# Shaping a minibinder against an FMN-dependent dehydrogenase

The binder covers a patch where a helix lies beside strands and their neighbouring loops on the target, an FMN-dependent dehydrogenase from Actinomycetes. The patch mixes nonpolar side chains with charged ones and exposed backbone.

Target sequence: MPSYRTVLTVAALRPGRSPGDVEDAARAAVEATTTLEAFQVGIVAGEPHVTVRFTGVDDAEAREVHERVTVAVDAVAETPRRLLGKVVAGRTVPLATGPGAWRE

Starting minibinder, 94 residues: NKLFNFVLYKIEKIIKEQEKSGSPVTINFEDFKEFLEKDLGVNSAKELEKLLKDFKEVKKEFLERYKKKKESQKPVEALFFILEIQMNQFIKSQ

Co-folded model of the target and the binder:
Amino acid sequence: MPSYRTVLTVAALRPGRSPGDVEDAARAAVEATTTLEAFQVGIVAGEPHVTVRFTGVDDAEAREVHERVTVAVDAVAETPRRLLGKVVAGRTVPLATGPGAWRE
Amino acid sequence: NKLFNFVLYKIEKIIKEQEKSGSPVTINFEDFKEFLEKDLGVNSAKELEKLLKDFKEVKKEFLERYKKKKESQKPVEALFFILEIQMNQFIKSQ
Repeated sequence: MPSYRTVLTVAALRPGRSPGDVEDAARAAVEATTTLEAFQVGIVAGEPHVTVRFTGVDDAEAREVHERVTVAVDAVAETPRRLLGKVVAGRTVPLATGPGAWRE
Repeated sequence: NKLFNFVLYKIEKIIKEQEKSGSPVTINFEDFKEFLEKDLGVNSAKELEKLLKDFKEVKKEFLERYKKKKESQKPVEALFFILEIQMNQFIKSQ
């Protein structure tokens, strides 16, 4: 089964929310339809980013999961930059998502 | 204080990486868990309560230091975003 990654930059938590809420939202969104393989966090250019790795049968399912994860996390935190990628030989290959998602 | 020094080291690493190239700075959960269990000796519910209290105090201390120096608090905020997630993972693993 292919693996995919949703990578979100986190600019700010919404009032009353915690970093744990971000993981909880992402996990719930993935696990509604598929398997969460990993939730990882890092700092890129001084900003936190989260990587949500999940299983999908194909790119179409991955786009649906990515959108669901993005919407769920956006309820908890501002996510100005978003990327969907396919894991190919250990690398992340970017996939196109809905119109305008990457423009924000 | 071992927790304070851990945070200080990581913040300095984040700032240094920002200045060079913006390369990712990550904290491996297993390494963080090992630090808490072996270096800080957190092995009981009582020790966990003390850790959580100390963790909040260390965050407050770094935020105040950066505020007083009139420096960006962004590296402190970014680091603690990660550490709070990993602390929750540690709590769930106990």

All structures and outcomes described here are computed predictions, not experimental findings.

Target residues are always marked as such; all others belong to the binder. Helix 4 supplies most of the starting interface: A78, F81, I82, E84 and I85 rest on nonpolar surface, Q89 hydrogen-bonds to target E23, and K92 forms a salt bridge with target D24. I14 in helix 1 and the loop residues P24 and V25 meet a target strand. Each step applies script-chosen substitutions to the working design, the best sequence so far, and only improvements are carried forward.

## 1. Positions 14, 81 and 89

With I to E at position 14, F to H at 81 and Q to M at 89, the binder is predicted to perform far worse than the working design. Previously, I14 touched target I43, Q89 bonded to target E23, and F81 nestled among target V10, L13, P19, V22 and P48. The variant cannot be placed reliably. Making nonpolar contacts polar is a plausible cause, although no substitution is isolated.

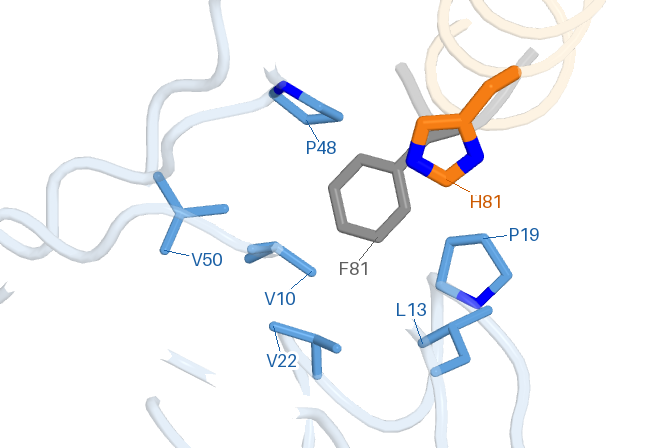
F to H at position 81, overlaid on the earlier pose near target V10, L13, P19 and P48, with the old side chain gray, the new orange and target residues blue. These views use one predicted model apiece and draw its polar contacts as dashes; a bond that most other predictions lack is treated as absent in the text.

## 2. Positions 23, 84 and 85

S to M at position 23, E to V at 84 and I to F at 85 render the modelled binder less sticky. Loop residue 23 still grazes target I43, and residue 84 stays on target P19. F85 adds contact with target E23 and V41, but F81 shifts from target V22 to V41 and the K92 salt bridge disappears. The larger ring may disturb how the helix sits.

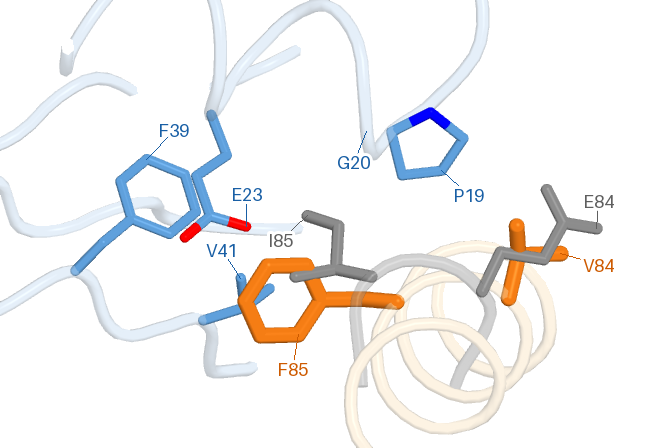
I to F at position 85 and E to V at 84, with target P19, E23, F39 and V41.

## 3. Position 84

Once E to D at position 84 is in the sequence, predicted affinity is about the same. The shorter acid still reaches target P19, suggesting that this contact does not need glutamate's length. The working design keeps E84.

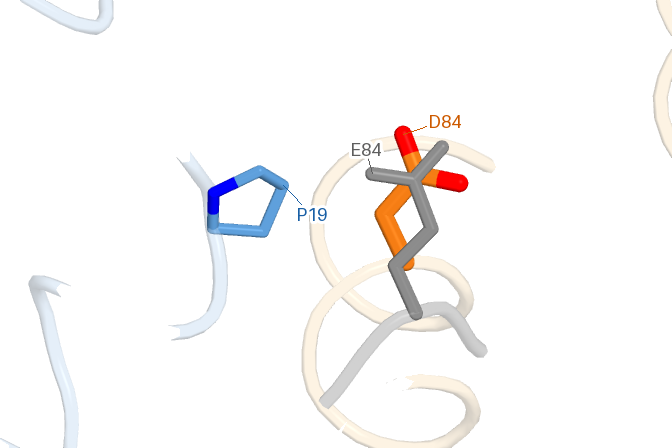
E to D at position 84, beside target P19.

## 4. Positions 74, 81 and 84

For predicted binding, K to R at position 74, F to R at 81 and E to R at 84 are very harmful together. K74 only skimmed target G46 and E84 touched target P19, whereas F81 filled a nonpolar pocket. No dependable pose emerges, and the cost of burying charge in that pocket is a likely contributor.

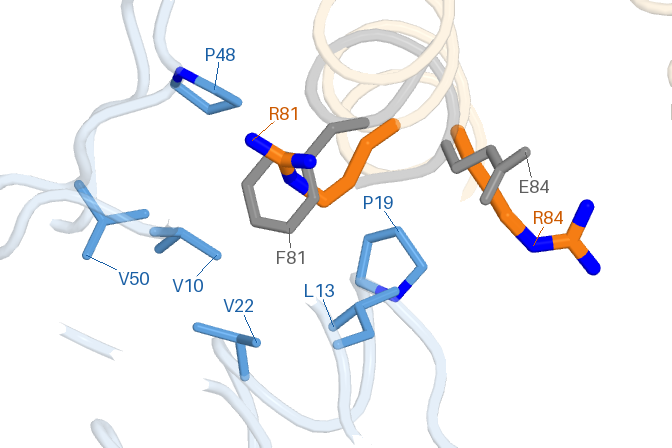
F to R at position 81 and E to R at 84, overlaid on the earlier pose near target V10, L13, P19 and P48.

## 5. Positions 14, 25 and 78

The computed consequence of I to M at position 14, V to Q at 25 and A to M at 78 is weakened binding. M14 still touches target I43, and Q25 preserves the backbone hydrogen bond to it. Residue 78 keeps target P48 but trades target I43 for G46, while P24 leaves target V44 and F81 leaves target V22. Methionine may be too large for alanine's niche.

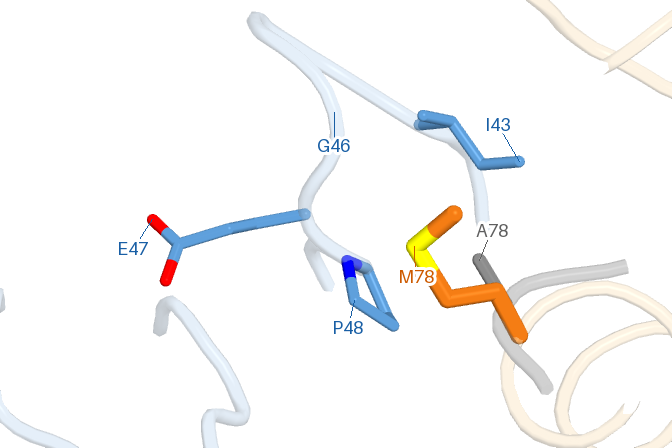
A to M at position 78, with target I43, G46 and P48.

## 6. Positions 74, 78 and 85

The binder is altered by K to T at position 74, A to F at 78 and I to Y at 85, and its predicted grip loosens. The pose shifts: F78 takes over target V10 and L13 from F81, T74 meets target A12, and residue 85 loses its hold on target P19 and F39. The ring at 78 appears to compete for F81's pocket.

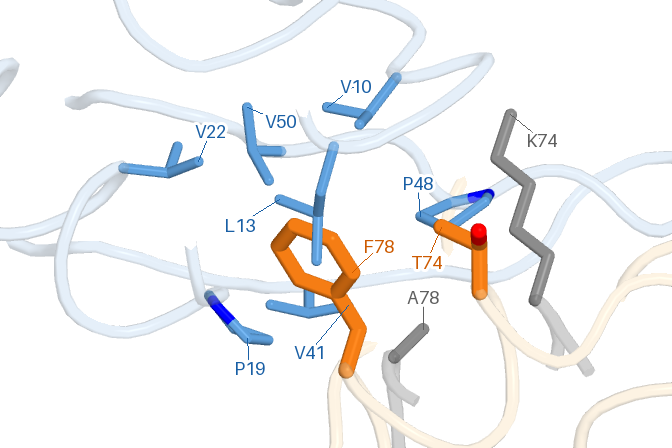
A to F at position 78 and K to T at 74, with the old binder overlaid on the new pose near target V10, L13, P19 and P48.

## 7. Position 81

Carrying F to I at position 81, the binder is predicted to perform worse than the working design. Isoleucine retains target P48 but loses target V10, L13, P19 and V22, and a new salt bridge from K74 to target E47 does not compensate. Hydrophobicity alone seems insufficient here without the ring's reach.

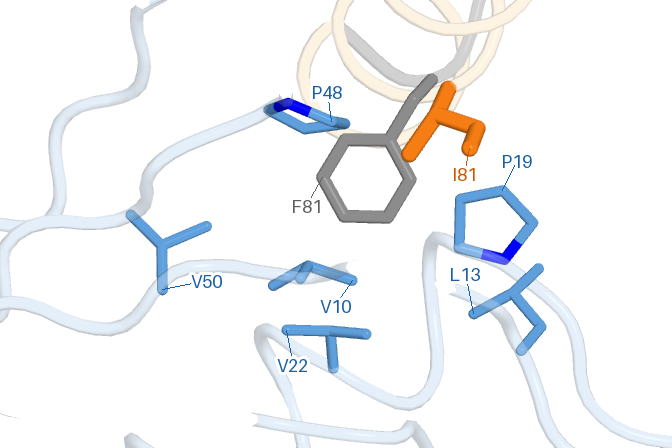
F to I at position 81, among target V10, L13, P19, V22 and P48.

## 8. Position 85

On its own, I to F at position 85 makes the modelled binder less sticky. The ring keeps target P19 and F39 and adds target E23 and V41, while K74 and A78 engage target E47. These gains do not explain the decline, and show that more contact need not mean a better fit.

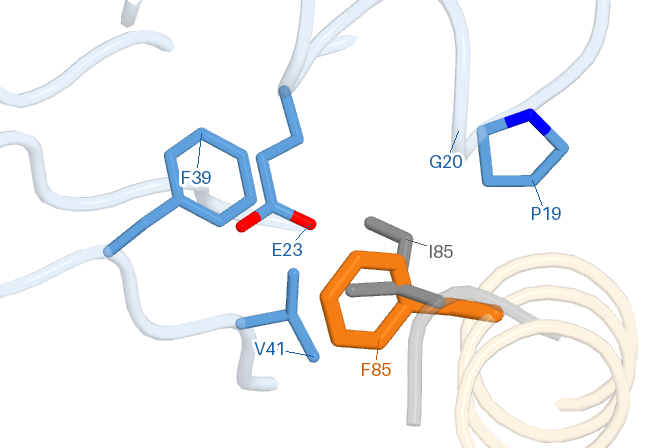
I to F at position 85, with target P19, E23, F39 and V41.

## 9. Positions 81 and 85

With F to L at position 81 and I to L at 85, expected affinity is much lower. The original side chains, a helical turn apart, both pressed on target P19; the variant finds no convincing placement. Because leucine is also nonpolar, the loss probably reflects size and shape.

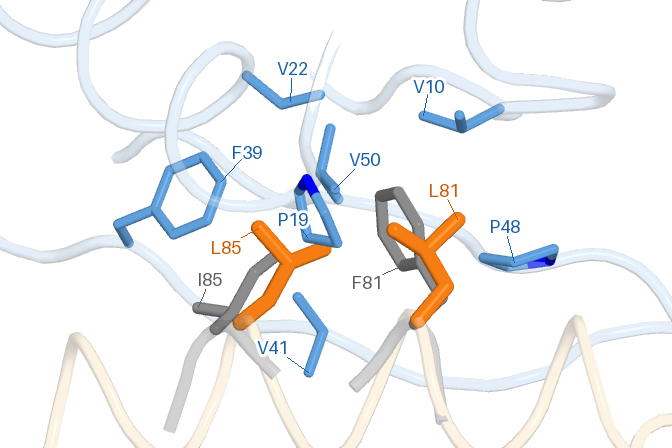
F to L at position 81 and I to L at 85, with target V10, P19, F39 and P48.

## 10. Positions 25, 78 and 82

V to I at position 25, A to P at 78 and I to F at 82 severely harm predicted binding. These sites lay along target V41, G42, I43 and P48, and their new contacts cannot be assigned with confidence. Proline may distort helix 4, and phenylalanine may crowd the target strand.

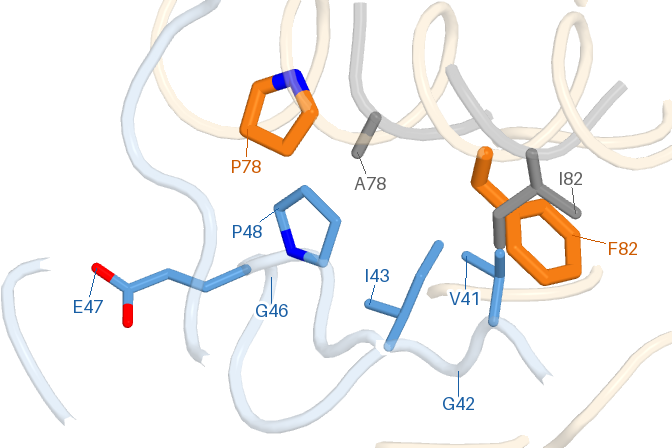
I to F at position 82 and A to P at 78, with target V41, G42, I43 and P48.

## 11. Positions 26 and 88

The computed consequence of T to E at position 26 and N to H at 88 is strengthened binding. Loop residue 26 still only brushes target V41 and G42. In helix 4, where asparagine hardly reached target G20, histidine lies against target G20 and D24 and hydrogen-bonds to the acid.

Elsewhere, I27 gains a backbone hydrogen bond to target V41 and I82 reaches target P48, although F81 loses target V22 and K92 approaches the similarly charged target R27. Histidine looks the likelier contributor, but the substitutions are not separated. Both enter the working design.

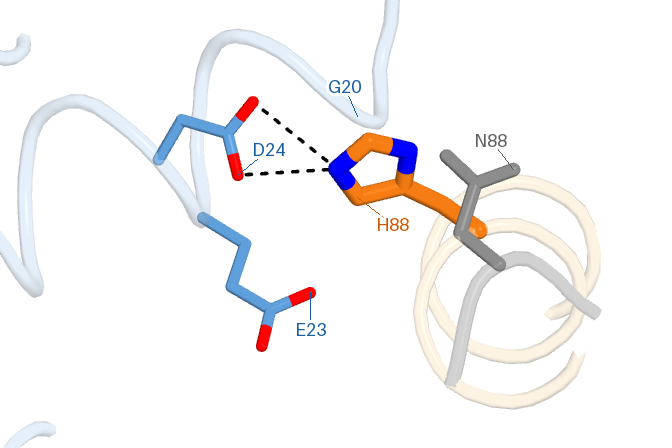
N to H at position 88, with target G20, E23 and D24.

## 12. Positions 26, 81 and 82

E to G at position 26, F to I at 81 and I to K at 82 greatly loosen the predicted grip. E26 was peripheral, but F81 occupied the pocket and I82 covered target V41, G42, I43 and P48. No trustworthy pose remains, plausibly because a charge on nonpolar surface compounds the loss of the ring.

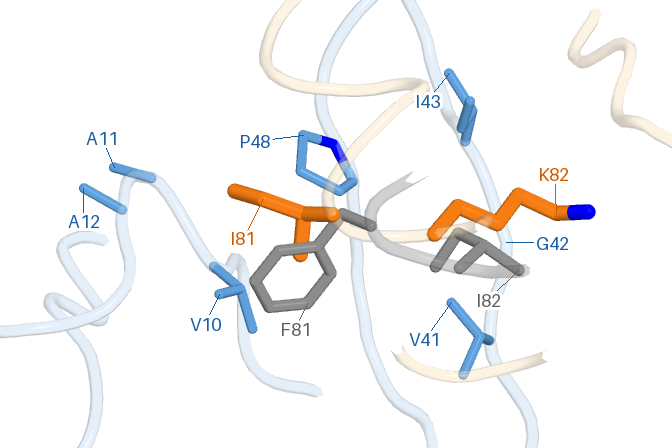
F to I at position 81 and I to K at 82, with target V10, V41, I43 and P48.

## 13. Positions 6 and 88

With F to Y at position 6 and H to N at 88, the binder is predicted to perform worse than the working design. Residue 6, in helix 1, makes no lasting target contact in either form. Restoring asparagine removes the bond to target D24, while I82 leaves target P48 and Q86 leaves target V41. This supports a role for histidine, although Y6 could act through the fold.

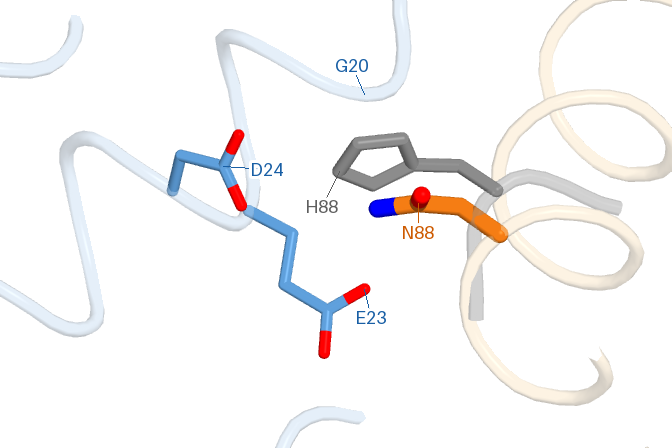
H to N at position 88, with target G20, E23 and D24.

## 14. Position 88

H to F at position 88 leaves the modelled binder far less sticky. Phenylalanine still lies against target G20 and D24 but cannot form the hydrogen bond. Covering an acid without offering a polar partner may explain why the penalty exceeds that of the asparagine variant.

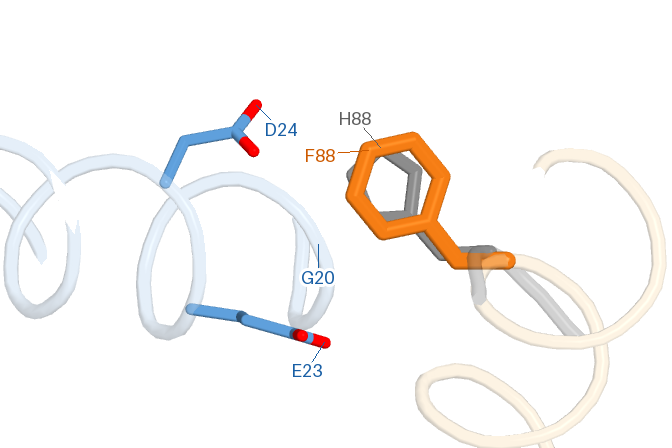
H to F at position 88, with target G20, E23 and D24.

## 15. Position 82

Once I to W at position 82 is introduced, predicted affinity is much lower. Tryptophan keeps target V41 but loses target G42, I43 and P48, and H88 no longer rests against target D24. The indole is probably too bulky to fit between the binder's helix and the target strand.

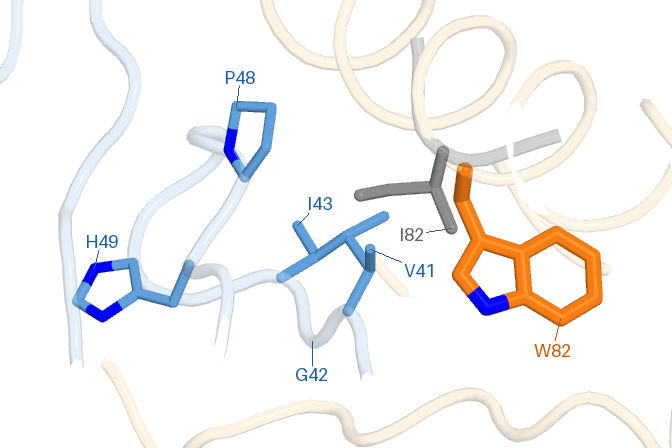
I to W at position 82, with target V41, G42, I43 and P48.

## 16. Position 18

For predicted binding, Q to G at position 18 is essentially inconsequential. This helix 1 site gives up contact with target A45 and G46, while I82 loses target P48 and I85 loses target F39. Those contacts appear dispensable here, though the working design retains Q18.

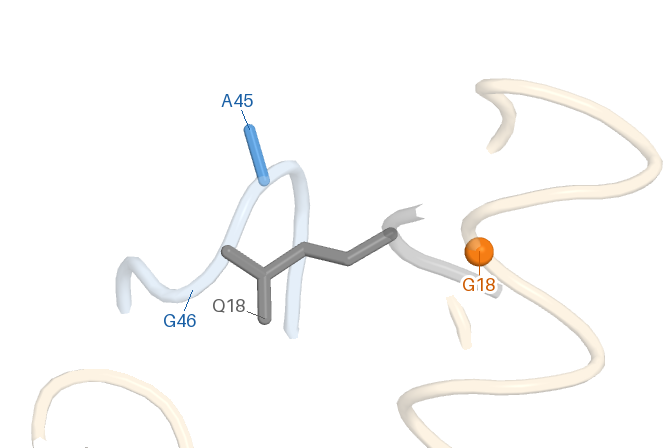
Q to G at position 18, beside target A45 and G46.

## 17. Position 78

The computed result of A to E at position 78 is greatly weakened binding. Glutamate still touches target P48, but the backbone hydrogen bonds from V25 to target I43 and from I27 to target V41 both vanish. A larger, charged side chain near target E47 may push the binder's loop off the strand.

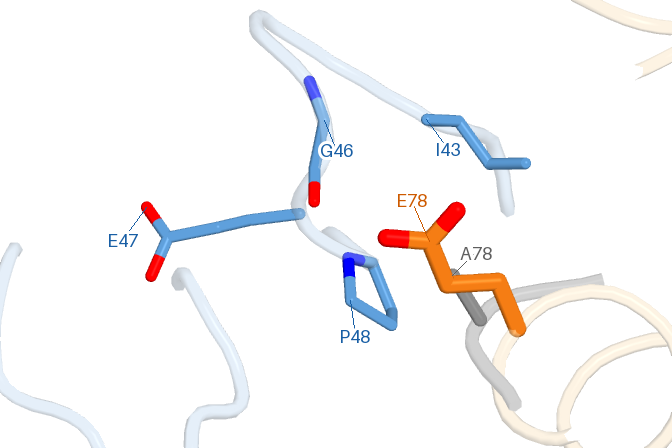
A to E at position 78, with target I43, E47 and P48.

## 18. Position 77

The binder is altered by E to K at position 77, and its predicted grip tightens. Neither side chain at this helix 4 site steadily touches the target. However, K74 now meets target G46 and hydrogen-bonds to the backbone of target A45, and I27 settles against target I43, while Q86 leaves target V41. The effect seems indirect, perhaps through reduced repulsion from target acids such as E47. K77 joins the working design.

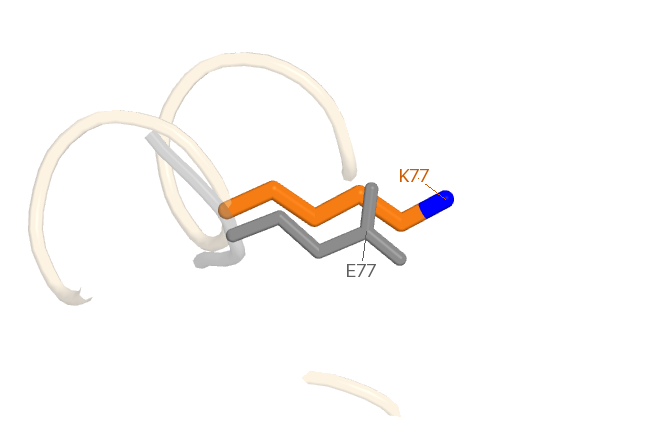
E to K at position 77, with no target residue near enough to draw.

## 19. Positions 24, 34 and 75

With P to E at position 24, E to N at 34 and P to I at 75, the binder is predicted to outperform the working design. Loop residue 24 keeps target V44 and adds target G42. Residue 34 in helix 2 still lacks steady contact, and residue 75 in helix 4 still only grazes target I43 and G46. Replacing the prolines may let the backbone settle, but no single substitution can be credited. All three are kept.

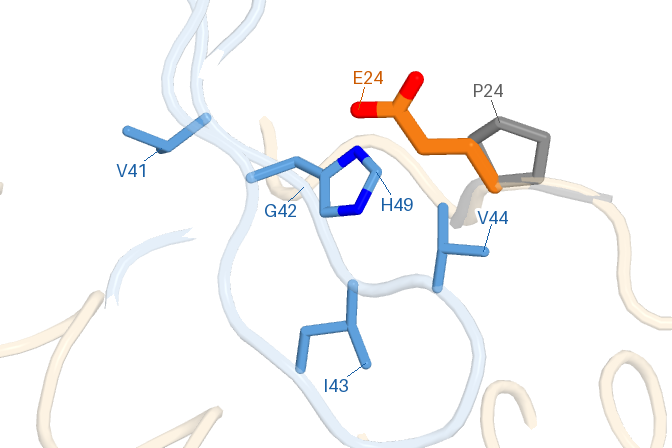
P to E at position 24, with target G42, I43 and V44.

## The resulting design

The best design comes from step 19 and is predicted to bind far better than the start. It carries P to E at position 24, T to E at 26, E to N at 34, P to I at 75, E to K at 77 and N to H at 88.

Final sequence: NKLFNFVLYKIEKIIKEQEKSGSEVEINFEDFKNFLEKDLGVNSAKELEKLLKDFKEVKKEFLERYKKKKESQKIVKALFFILEIQMHQFIKSQ

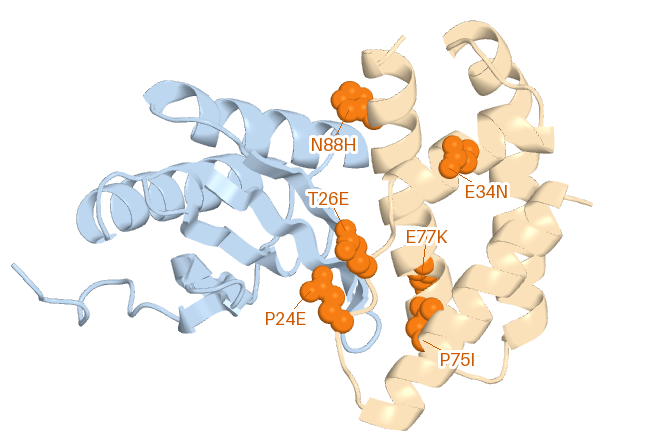
The final complex, with the target pale blue, the binder pale orange and side chains that differ from the start as orange spheres.

## What this target wants from a binder

The predictions favor a closely fitted nonpolar face on helix 4: a small alanine at 78, phenylalanine at 81 in the pocket of target V10, L13, P19 and P48, and isoleucines at 82 and 85. Alongside it, they favor a loop whose backbone at 25 and 27 pairs with target I43 and V41.

Toward the edge of the interface, the predictions prefer a hydrogen-bonding histidine at 88 facing target D24, and lysine over glutamate at 77. Positions 18 and 84 tolerate the single substitutions tried. The changes they disfavor are extra bulk at 78, 82 or 85, charge within the nonpolar face, loss of the phenyl ring at 81, and a purely nonpolar ring at 88.